User: Which surface of the target does this 64-residue minibinder cover? The target is a Streptomyces pyrroline-5-carboxylate reductase dimerization domain-containing protein.

Target: MRDLLGTAAPVVRAIPLPAVRERRSVTVTFPAHPVVDTFFDGLGGALPVADEADHTVSSTLTGTLSAHYAYLATLTDWAARQGIPAREADRYVRGLFQAVGRALGDGTRSPKQLAGDHETPGGSNERIRTTWFDAGNAESLTKALDALLTHLR

Starting binder: MLRIQKAVELPDDQELVLEAVDEDDDATIYIILEFPFVSPDGPPTFREDAELFFEAAQEQLREQ

Predicted complex (target, then binder):
């Protein structure tokens, strides 16, 4: 990248997220640069990483956004097939996951702890997790991430 | 404090280069913005996402 710019000036790579209009984009930066990081702190936070490998891992994670929206669309479509009007199914699914987003804002609870918080033995949440997102599903996701990471390196 | 002088789109349609100046010493800093995400309005329109980010960045700088 620096060679394409033909410069010896500092070059900082940054991966902002789509929340730019709300200034809530946590931005991964590499390398750390005090002035640039202060700039991104004003837009929701700078997250400087120590090396290019960490930057590439962070970029790999952004590839999960589309899959997440596809997951929400699947839930909405399923609810509509059960007879809920499409607009109301969309509103309900969005509300569920907005609440998830707010819960993730509590840095004292890990995602694993949050999953356990929502389960009782034999309950609906446990049933969905164990029948759909089991160890094989987690491994499938990890393999997809590994392949994308290899592609970006 | 940064001043953004110009923005240049790279050919891969997912990167925007900002030429910025550190106002304390007039030093140039290049910031490469990588937008590996999908616009909610359909296929990603790199230009629209970059323009929204650029506008937010300029507004934040004016408030300093």
């Amino acid at each position: 990248m620096r060679d394409l710019l033909g410069t010896a000036a500092p070059v900082v790579r940054a991966i902002p997220l789509p929340a730019v209009r709300e200034r809530r984009s946590v931005t991964v930066t590499f390398p750390a640069h005090p002035v640039v990081d202060t700039f991104f702190d004003g837009l929701g936070g700078a997250l400087p990483v120590a090396d290019e490998a960490d930057h590439t891992v962070s970029s790999t994670l952004t590839g999960t956004l589309s899959a997440h929206y596809a997951y929400l669309a699947t839930l909405t479509d399923w609810a509509a097939r059960q007879g809920i009007p499409a607009r109301e199914a969309d509103r309900y699914v969005r509300g569920l996951f907005q609440a998830v987003g707010r819960a993730l804002g509590d840095g004292t609870r890990s995602p694993k702890q949050l999953a356990g918080d929502h389960e009782t033995p034999g309950g609906s949440n446990e049933r969905i997790r164990t029948t759909w997102f089991d160890a094989g599903n987690a491994e499938s996701l990890t393999k997809a991430l590994d392949a994308l990471l290899t592609h970006l390196r | 404090m940064l001043r953004i002088q110009k923005a240049v789109e790279l050919p891969d349609d997912q990167e925007l280069v900002l030429e910025a100046v550190d106002e304390d010493d007039d030093a140039t800093i290049y910031i490469i913005l990588e937008f590996p995400f999908v616009s909610p309005d359909g296929p990603p329109t790199f230009r629209e996402d970059a323009e929204l980010f650029f506008e937010a960045a300029q507004e934040q700088l004016r408030e300093q």

Model: It covers the target strand from Val11 to Ile15, the flanking loops, and a helix face bearing Val35, Val36, Phe39, Phe40 and Leu43. The binder's third strand pairs with that target strand, while its helix lies against the target helix. Nothing here is measured: structures and outcomes alike are computed predictions.

User: Where does the binder mutant p.Gln60Tyr land relative to the start?

Model: Above it in predicted binding, so it becomes the best design so far. On the binder helix, Gln60 meets target Gly42 and Leu43. Tyrosine keeps those and also reaches target Arg23 and Phe39, probably because its broad ring covers more of this largely nonpolar patch.

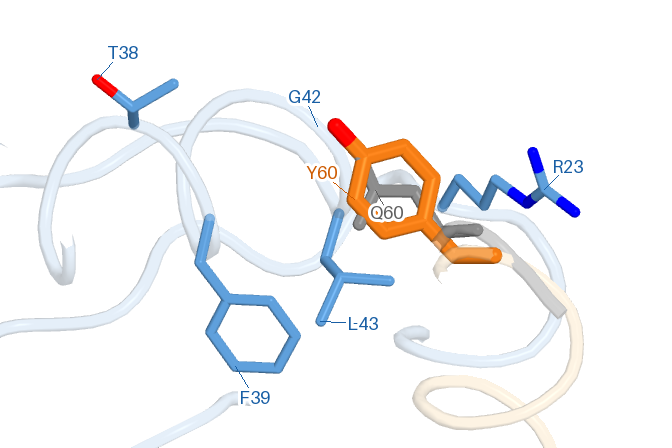
Close-up of p.Gln60Tyr, with the old side chain gray, the new one orange, and target Arg23, Phe39, Gly42 and Leu43 blue. The close-ups each come from a single predicted structure, whose polar contacts are dashed; the text follows the consensus of the predictions, so the two can differ.

User: What is the net effect of adding p.Leu2Ala?

Model: A net loss in predicted binding. Leu2, on the binder's first strand, rests against target Val35 and Phe39, whereas alanine only grazes Val35. A methyl group seems too short to bridge the gap.

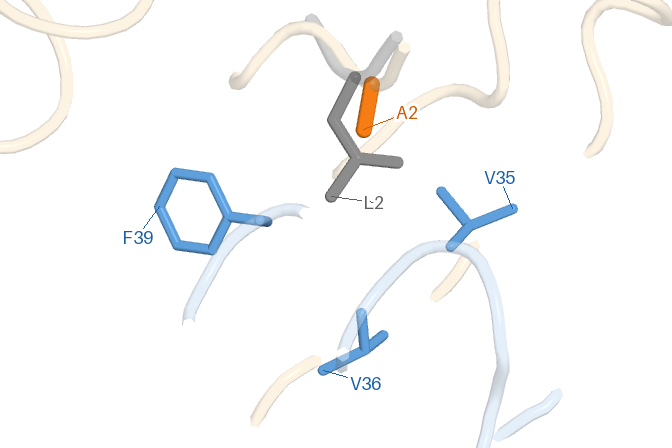
Binder p.Leu2Ala beside target Val35, Val36 and Phe39.

User: Is the mutant with p.Glu15Lys, p.Phe35Ile and p.Tyr60Ile worth pursuing?

Model: No, it is predicted to bind far worse. It removes the binder rings lying against target Pro16 and the patch around Phe39, and reverses a charge near target Met1. The binder cannot be placed reliably, and no single substitution can be blamed.

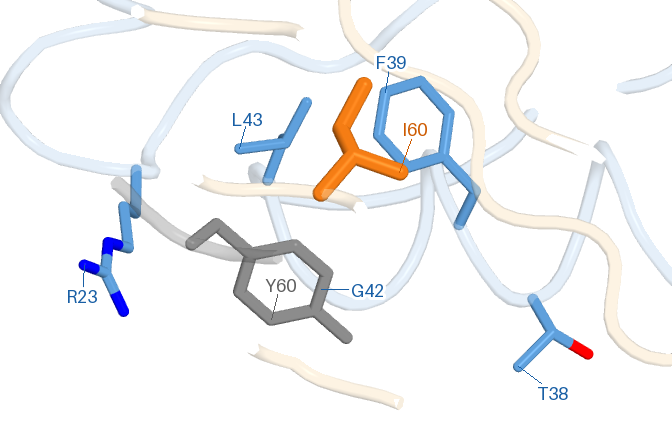
Binder p.Tyr60Ile, overlaid on the earlier pose, near target Arg23, Phe39 and Leu43.

User: Gain, loss or no change from p.Leu2Gly, p.Tyr30His and p.Glu63Ser?

Model: A large predicted loss. Beforehand, binder Leu2 touches the target helix, Tyr30 covers target Thr7, Ala9 and Val11, and Glu63 forms a salt bridge with target Arg23. Smaller side chains could weaken each site, but the mutant's placement is too uncertain to tell.

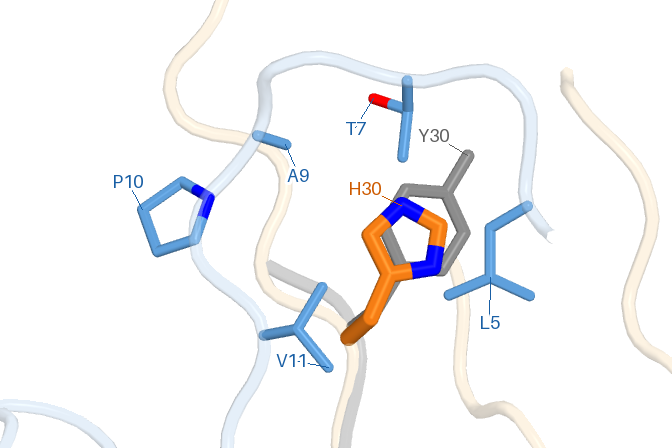
Binder p.Tyr30His with target Leu5, Thr7, Ala9 and Val11.

User: How does p.Phe53Val compare with the best design so far?

Model: On par in the prediction, so phenylalanine stays. From the binder helix it spans target Pro16, Val20, Phe39, Phe40 and Leu43. Valine retains only Pro16 and Val20, and the contacts do not explain why that costs so little.

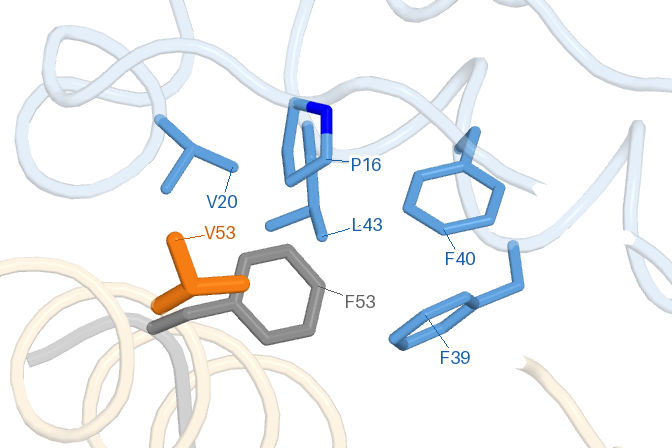
Binder p.Phe53Val among target Pro16, Val20, Phe39, Phe40 and Leu43.

User: What does p.Tyr60Ser do to binding overall?

Model: It gives a computed net loss. Serine merely brushes target Arg23 and Leu43 and no longer reaches Phe39 or Gly42. Alongside the glutamine comparison, this suggests that binder position 60 benefits from a large, flat side chain.

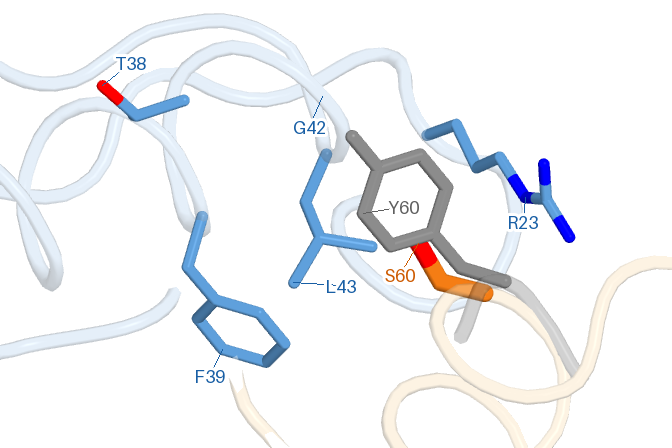
Binder p.Tyr60Ser facing target Arg23, Phe39, Gly42 and Leu43.

User: Is p.Leu33Glu worth taking further?

Model: Not for binding, which is predicted to be unchanged. Leu33, on the binder's pairing strand, touches target Pro16 and Phe40, and glutamate keeps only Pro16. Its methylene groups may partly stand in for leucine, but the substitution is not kept.

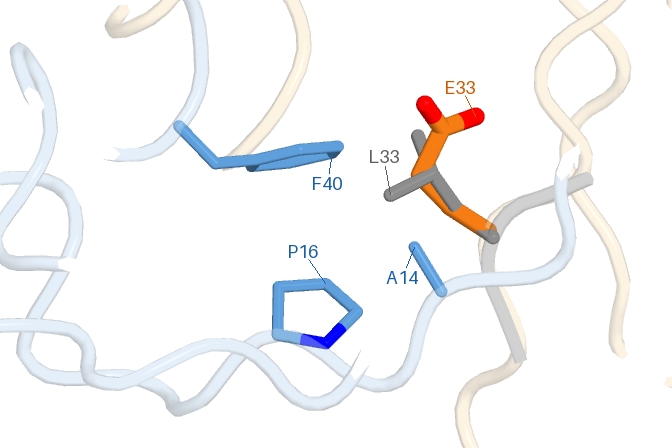
Binder p.Leu33Glu near target Ala14, Pro16 and Phe40.

User: Gain, loss or no change from p.Tyr30Glu, p.Ala56Gly and p.Tyr60Met?

Model: A large modelled loss. Binder Glu30 keeps the backbone hydrogen bonds to target Pro10 and Val12 but lacks tyrosine's packing against Thr7, Ala9 and Val11. In the binder helix, Gly56 gives up target Val20, and Met60 gives up target Arg23. The causes are entangled, though strand pairing apparently cannot make up for lost side-chain packing.

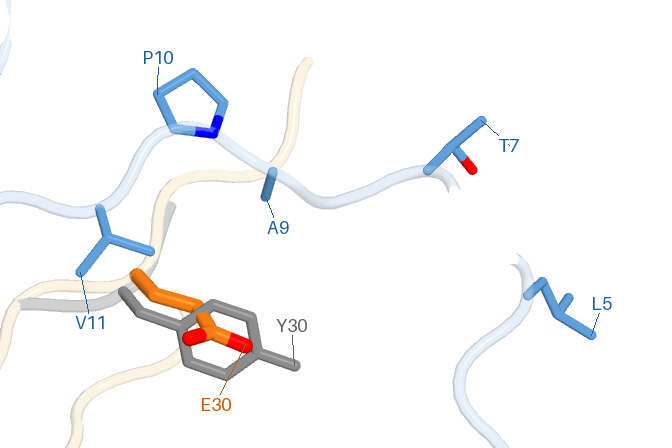
Binder p.Tyr30Glu beside target Thr7, Ala9, Pro10 and Val11.

User: Where does p.Leu2Ile land?

Model: Level with the best design so far in predicted binding, so leucine stays. Isoleucine loses target Val35 but holds Phe39. Since alanine loses Phe39 and fares worse, reaching that ring may be what matters here.

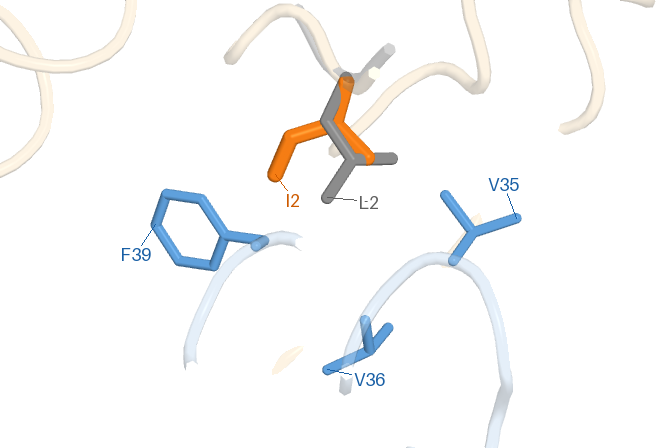
Binder p.Leu2Ile against target Val35, Val36 and Phe39.

User: What is the net effect of p.Asp22Leu?

Model: A large loss in expected binding. Asp22, on the binder's second strand, touches target Val35, and leucine adds Val36. Meanwhile, binder Leu2, Thr28 and Ile31 lose target Val35, Ala9 and Phe39, respectively. Leucine may crowd its neighbours, although the contacts hardly explain so steep a drop.

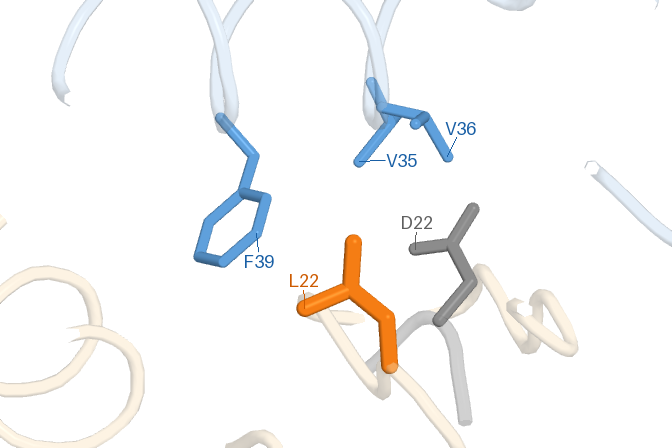
Binder p.Asp22Leu near target Val35, Val36 and Phe39, with the old binder overlaid on the new pose.

User: Is combining p.Leu2Glu, p.Asp22Asn and p.Ile29Arg worthwhile?

Model: No, predicted binding is far worse. These binder positions all adjoin the target surface around Val35, with Ile29 also meeting target His33 and Val36. Charged replacements at 2 and 29 plausibly suit those valines poorly, but no dependable bound arrangement emerges to show it.

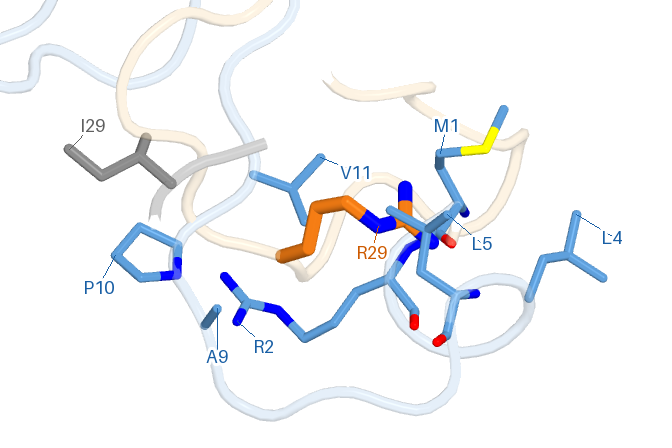
Binder p.Ile29Arg, overlaid on the earlier pose, with target Leu5, Ala9, Pro10 and Val11.

User: Gain, loss or no change from p.Asp13Arg, p.Phe37Ser and p.Thr45Leu?

Model: No predicted change, and none is kept. All sit in binder loops: Arg13 skims target Leu4, Ser37 loses phenylalanine's contact with target Pro18, and position 45 makes no lasting contact either way. The ring at 37 looks dispensable, unless the other substitutions offset its loss.

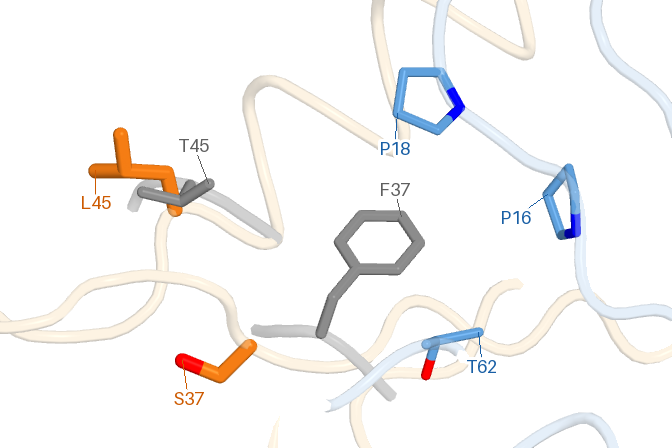
Binder p.Phe37Ser and p.Thr45Leu with target Pro16, Pro18 and Thr62.

User: Where does the mutant with p.Phe35Tyr, p.Asp49Arg and p.Leu52Glu land?

Model: Above the best design so far in predicted binding, so these join Tyr60 and carry forward. Binder Glu52 keeps leucine's contact with target Arg21, adds a salt bridge to it, and reaches target Val20. Binder Arg49 lies against target Pro18, where aspartate has no stable contact, and Tyr35 stays on target Pro16. Charge pairing and longer reach may both help, but neither is tested alone.

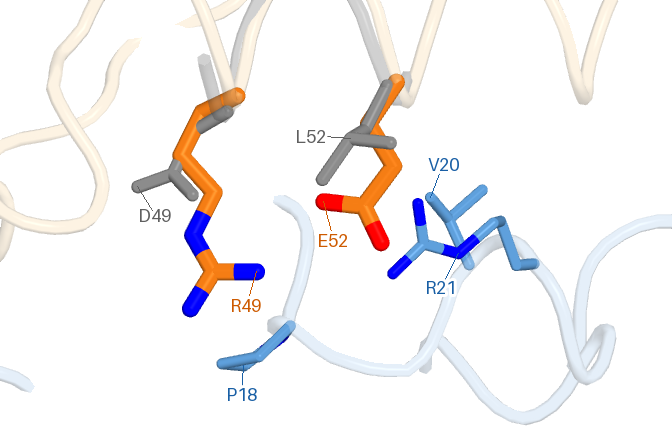
Binder p.Leu52Glu and p.Asp49Arg beside target Pro18, Val20 and Arg21.

User: What is the net effect of p.Asp22Ile, p.Ile32Trp and p.Tyr35Phe on that design?

Model: A large net loss in modelled binding. The binder shifts, with Trp32 trading target Met1 for Arg13 while keeping its backbone hydrogen bonds. Binder Ile22 adds target Phe39, and Phe35 still meets target Pro16. Tryptophan's bulk could be responsible, but so could position 22, where a nonpolar replacement is damaging by itself.

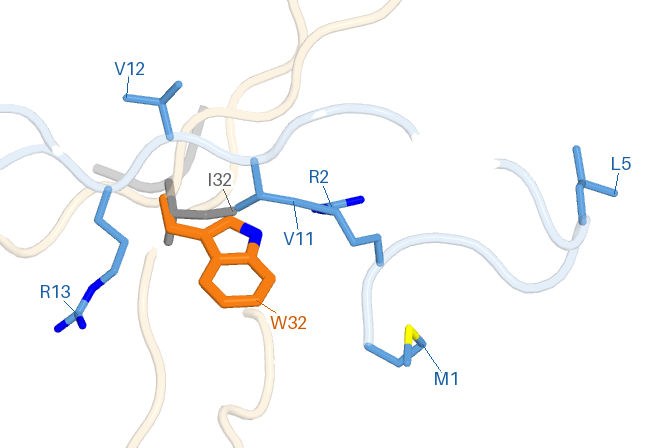
Binder p.Ile32Trp among target Met1, Val11, Val12 and Arg13.

User: Is p.Pro36Val worth pursuing?

Model: No, it is expected to bind far worse. Just past the binder's pairing strand, Pro36 nestles against target Ile15 and Thr62. Valine holds neither, and neighbouring binder Phe37 loses target Thr62 and Leu65. Proline's ring restricts the backbone, so it probably shapes this loop as well as filling the site.

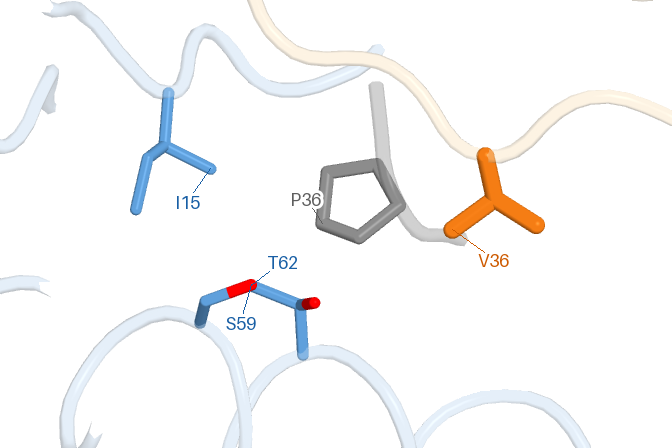
Binder p.Pro36Val near target Ile15, Ser59 and Thr62.

User: Gain, loss or no change from p.Leu33Val, p.Arg49Glu and p.Phe53Lys?

Model: A large computed loss. Binder Lys53 leaves phenylalanine's hydrophobic pocket for target Arg21, and binder Val33 loses target Phe40. Binder Glu49 swaps target Pro18 for a salt bridge with Arg21, which does not rescue the mutant. Valine's tolerance at 53 suggests that charge matters more than size there, though lysine's effect is not isolated.

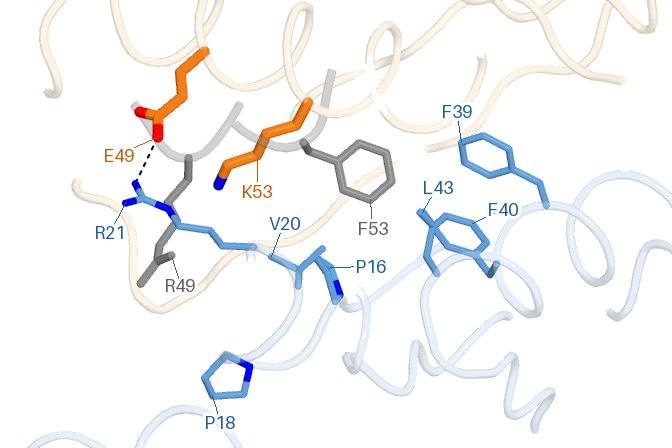
Binder p.Phe53Lys and p.Arg49Glu with target Pro18, Val20, Arg21 and Phe40.

User: Where do p.Glu34Gln, p.Tyr35Phe and p.Arg49Tyr together land against the best design so far?

Model: Below it in predicted binding. Binder Gln34 keeps its backbone bond to target Ala14 but loses glutamate's salt bridge to target Arg13 and hydrogen bond to His55. Binder Phe35 remains on target Pro16, while Tyr49 gains hydrogen bonds to the target backbone at Leu17 and Val20. Neutralizing position 34 may outweigh those gains, but the combination leaves that open.

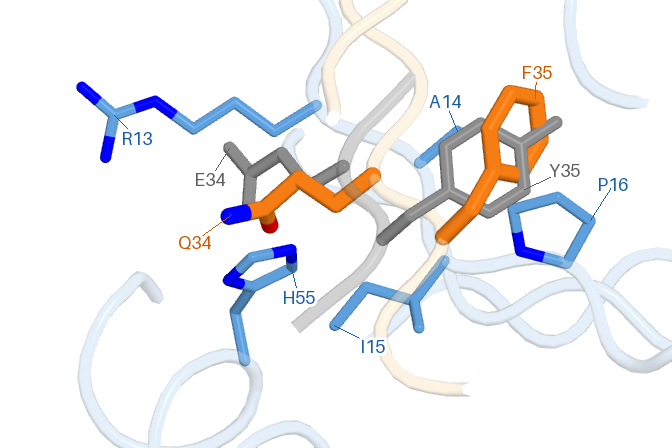
Binder p.Glu34Gln and p.Tyr35Phe beside target Arg13, Ala14, Pro16 and His55.

User: Which design is best overall?

Model: The one carrying p.Phe35Tyr, p.Asp49Arg, p.Leu52Glu and p.Gln60Tyr. It is predicted to bind far better than the start, with a confidently modelled interface.

Final binder: MLRIQKAVELPDDQELVLEAVDEDDDATIYIILEYPFVSPDGPPTFRERAEEFFEAAQEYLREQ

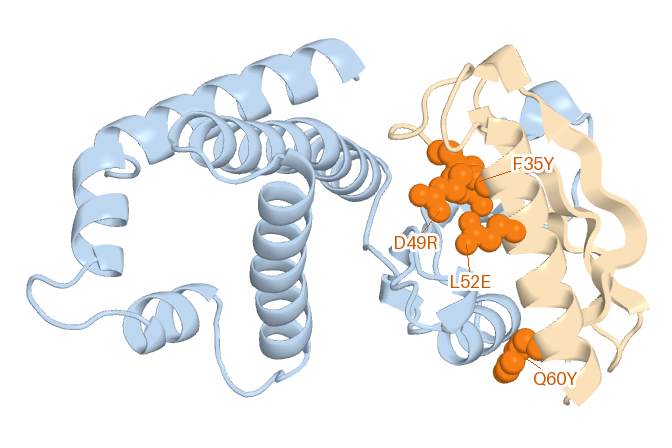
The final complex, with the target pale blue, the binder pale orange, and side chains that differ from the start as orange spheres.

User: What does this target want from a binder?

Model: The predictions favor a strand that pairs with the target backbone at Pro10, Val12 and Ala14, followed by binder Pro36 against target Ile15 and Thr62. They also favor covering target Phe39, with tyrosine at binder position 60 and leucine or isoleucine at 2. Single substitutions support these side-chain choices.

Combined mutants suggest, less firmly, a tyrosine at binder position 30, a nonpolar residue at 53, and a long side chain at 49 reaching target Pro18. They also point to glutamates at binder positions 34, 52 and 63, facing target Arg13, Arg21 and Arg23, respectively.

The predictions disfavor small side chains at binder positions 2 and 60, valine in place of Pro36, and possibly charges at 29 or 53. They also argue against making binder Asp22 hydrophobic, even though the target surface beside it is nonpolar.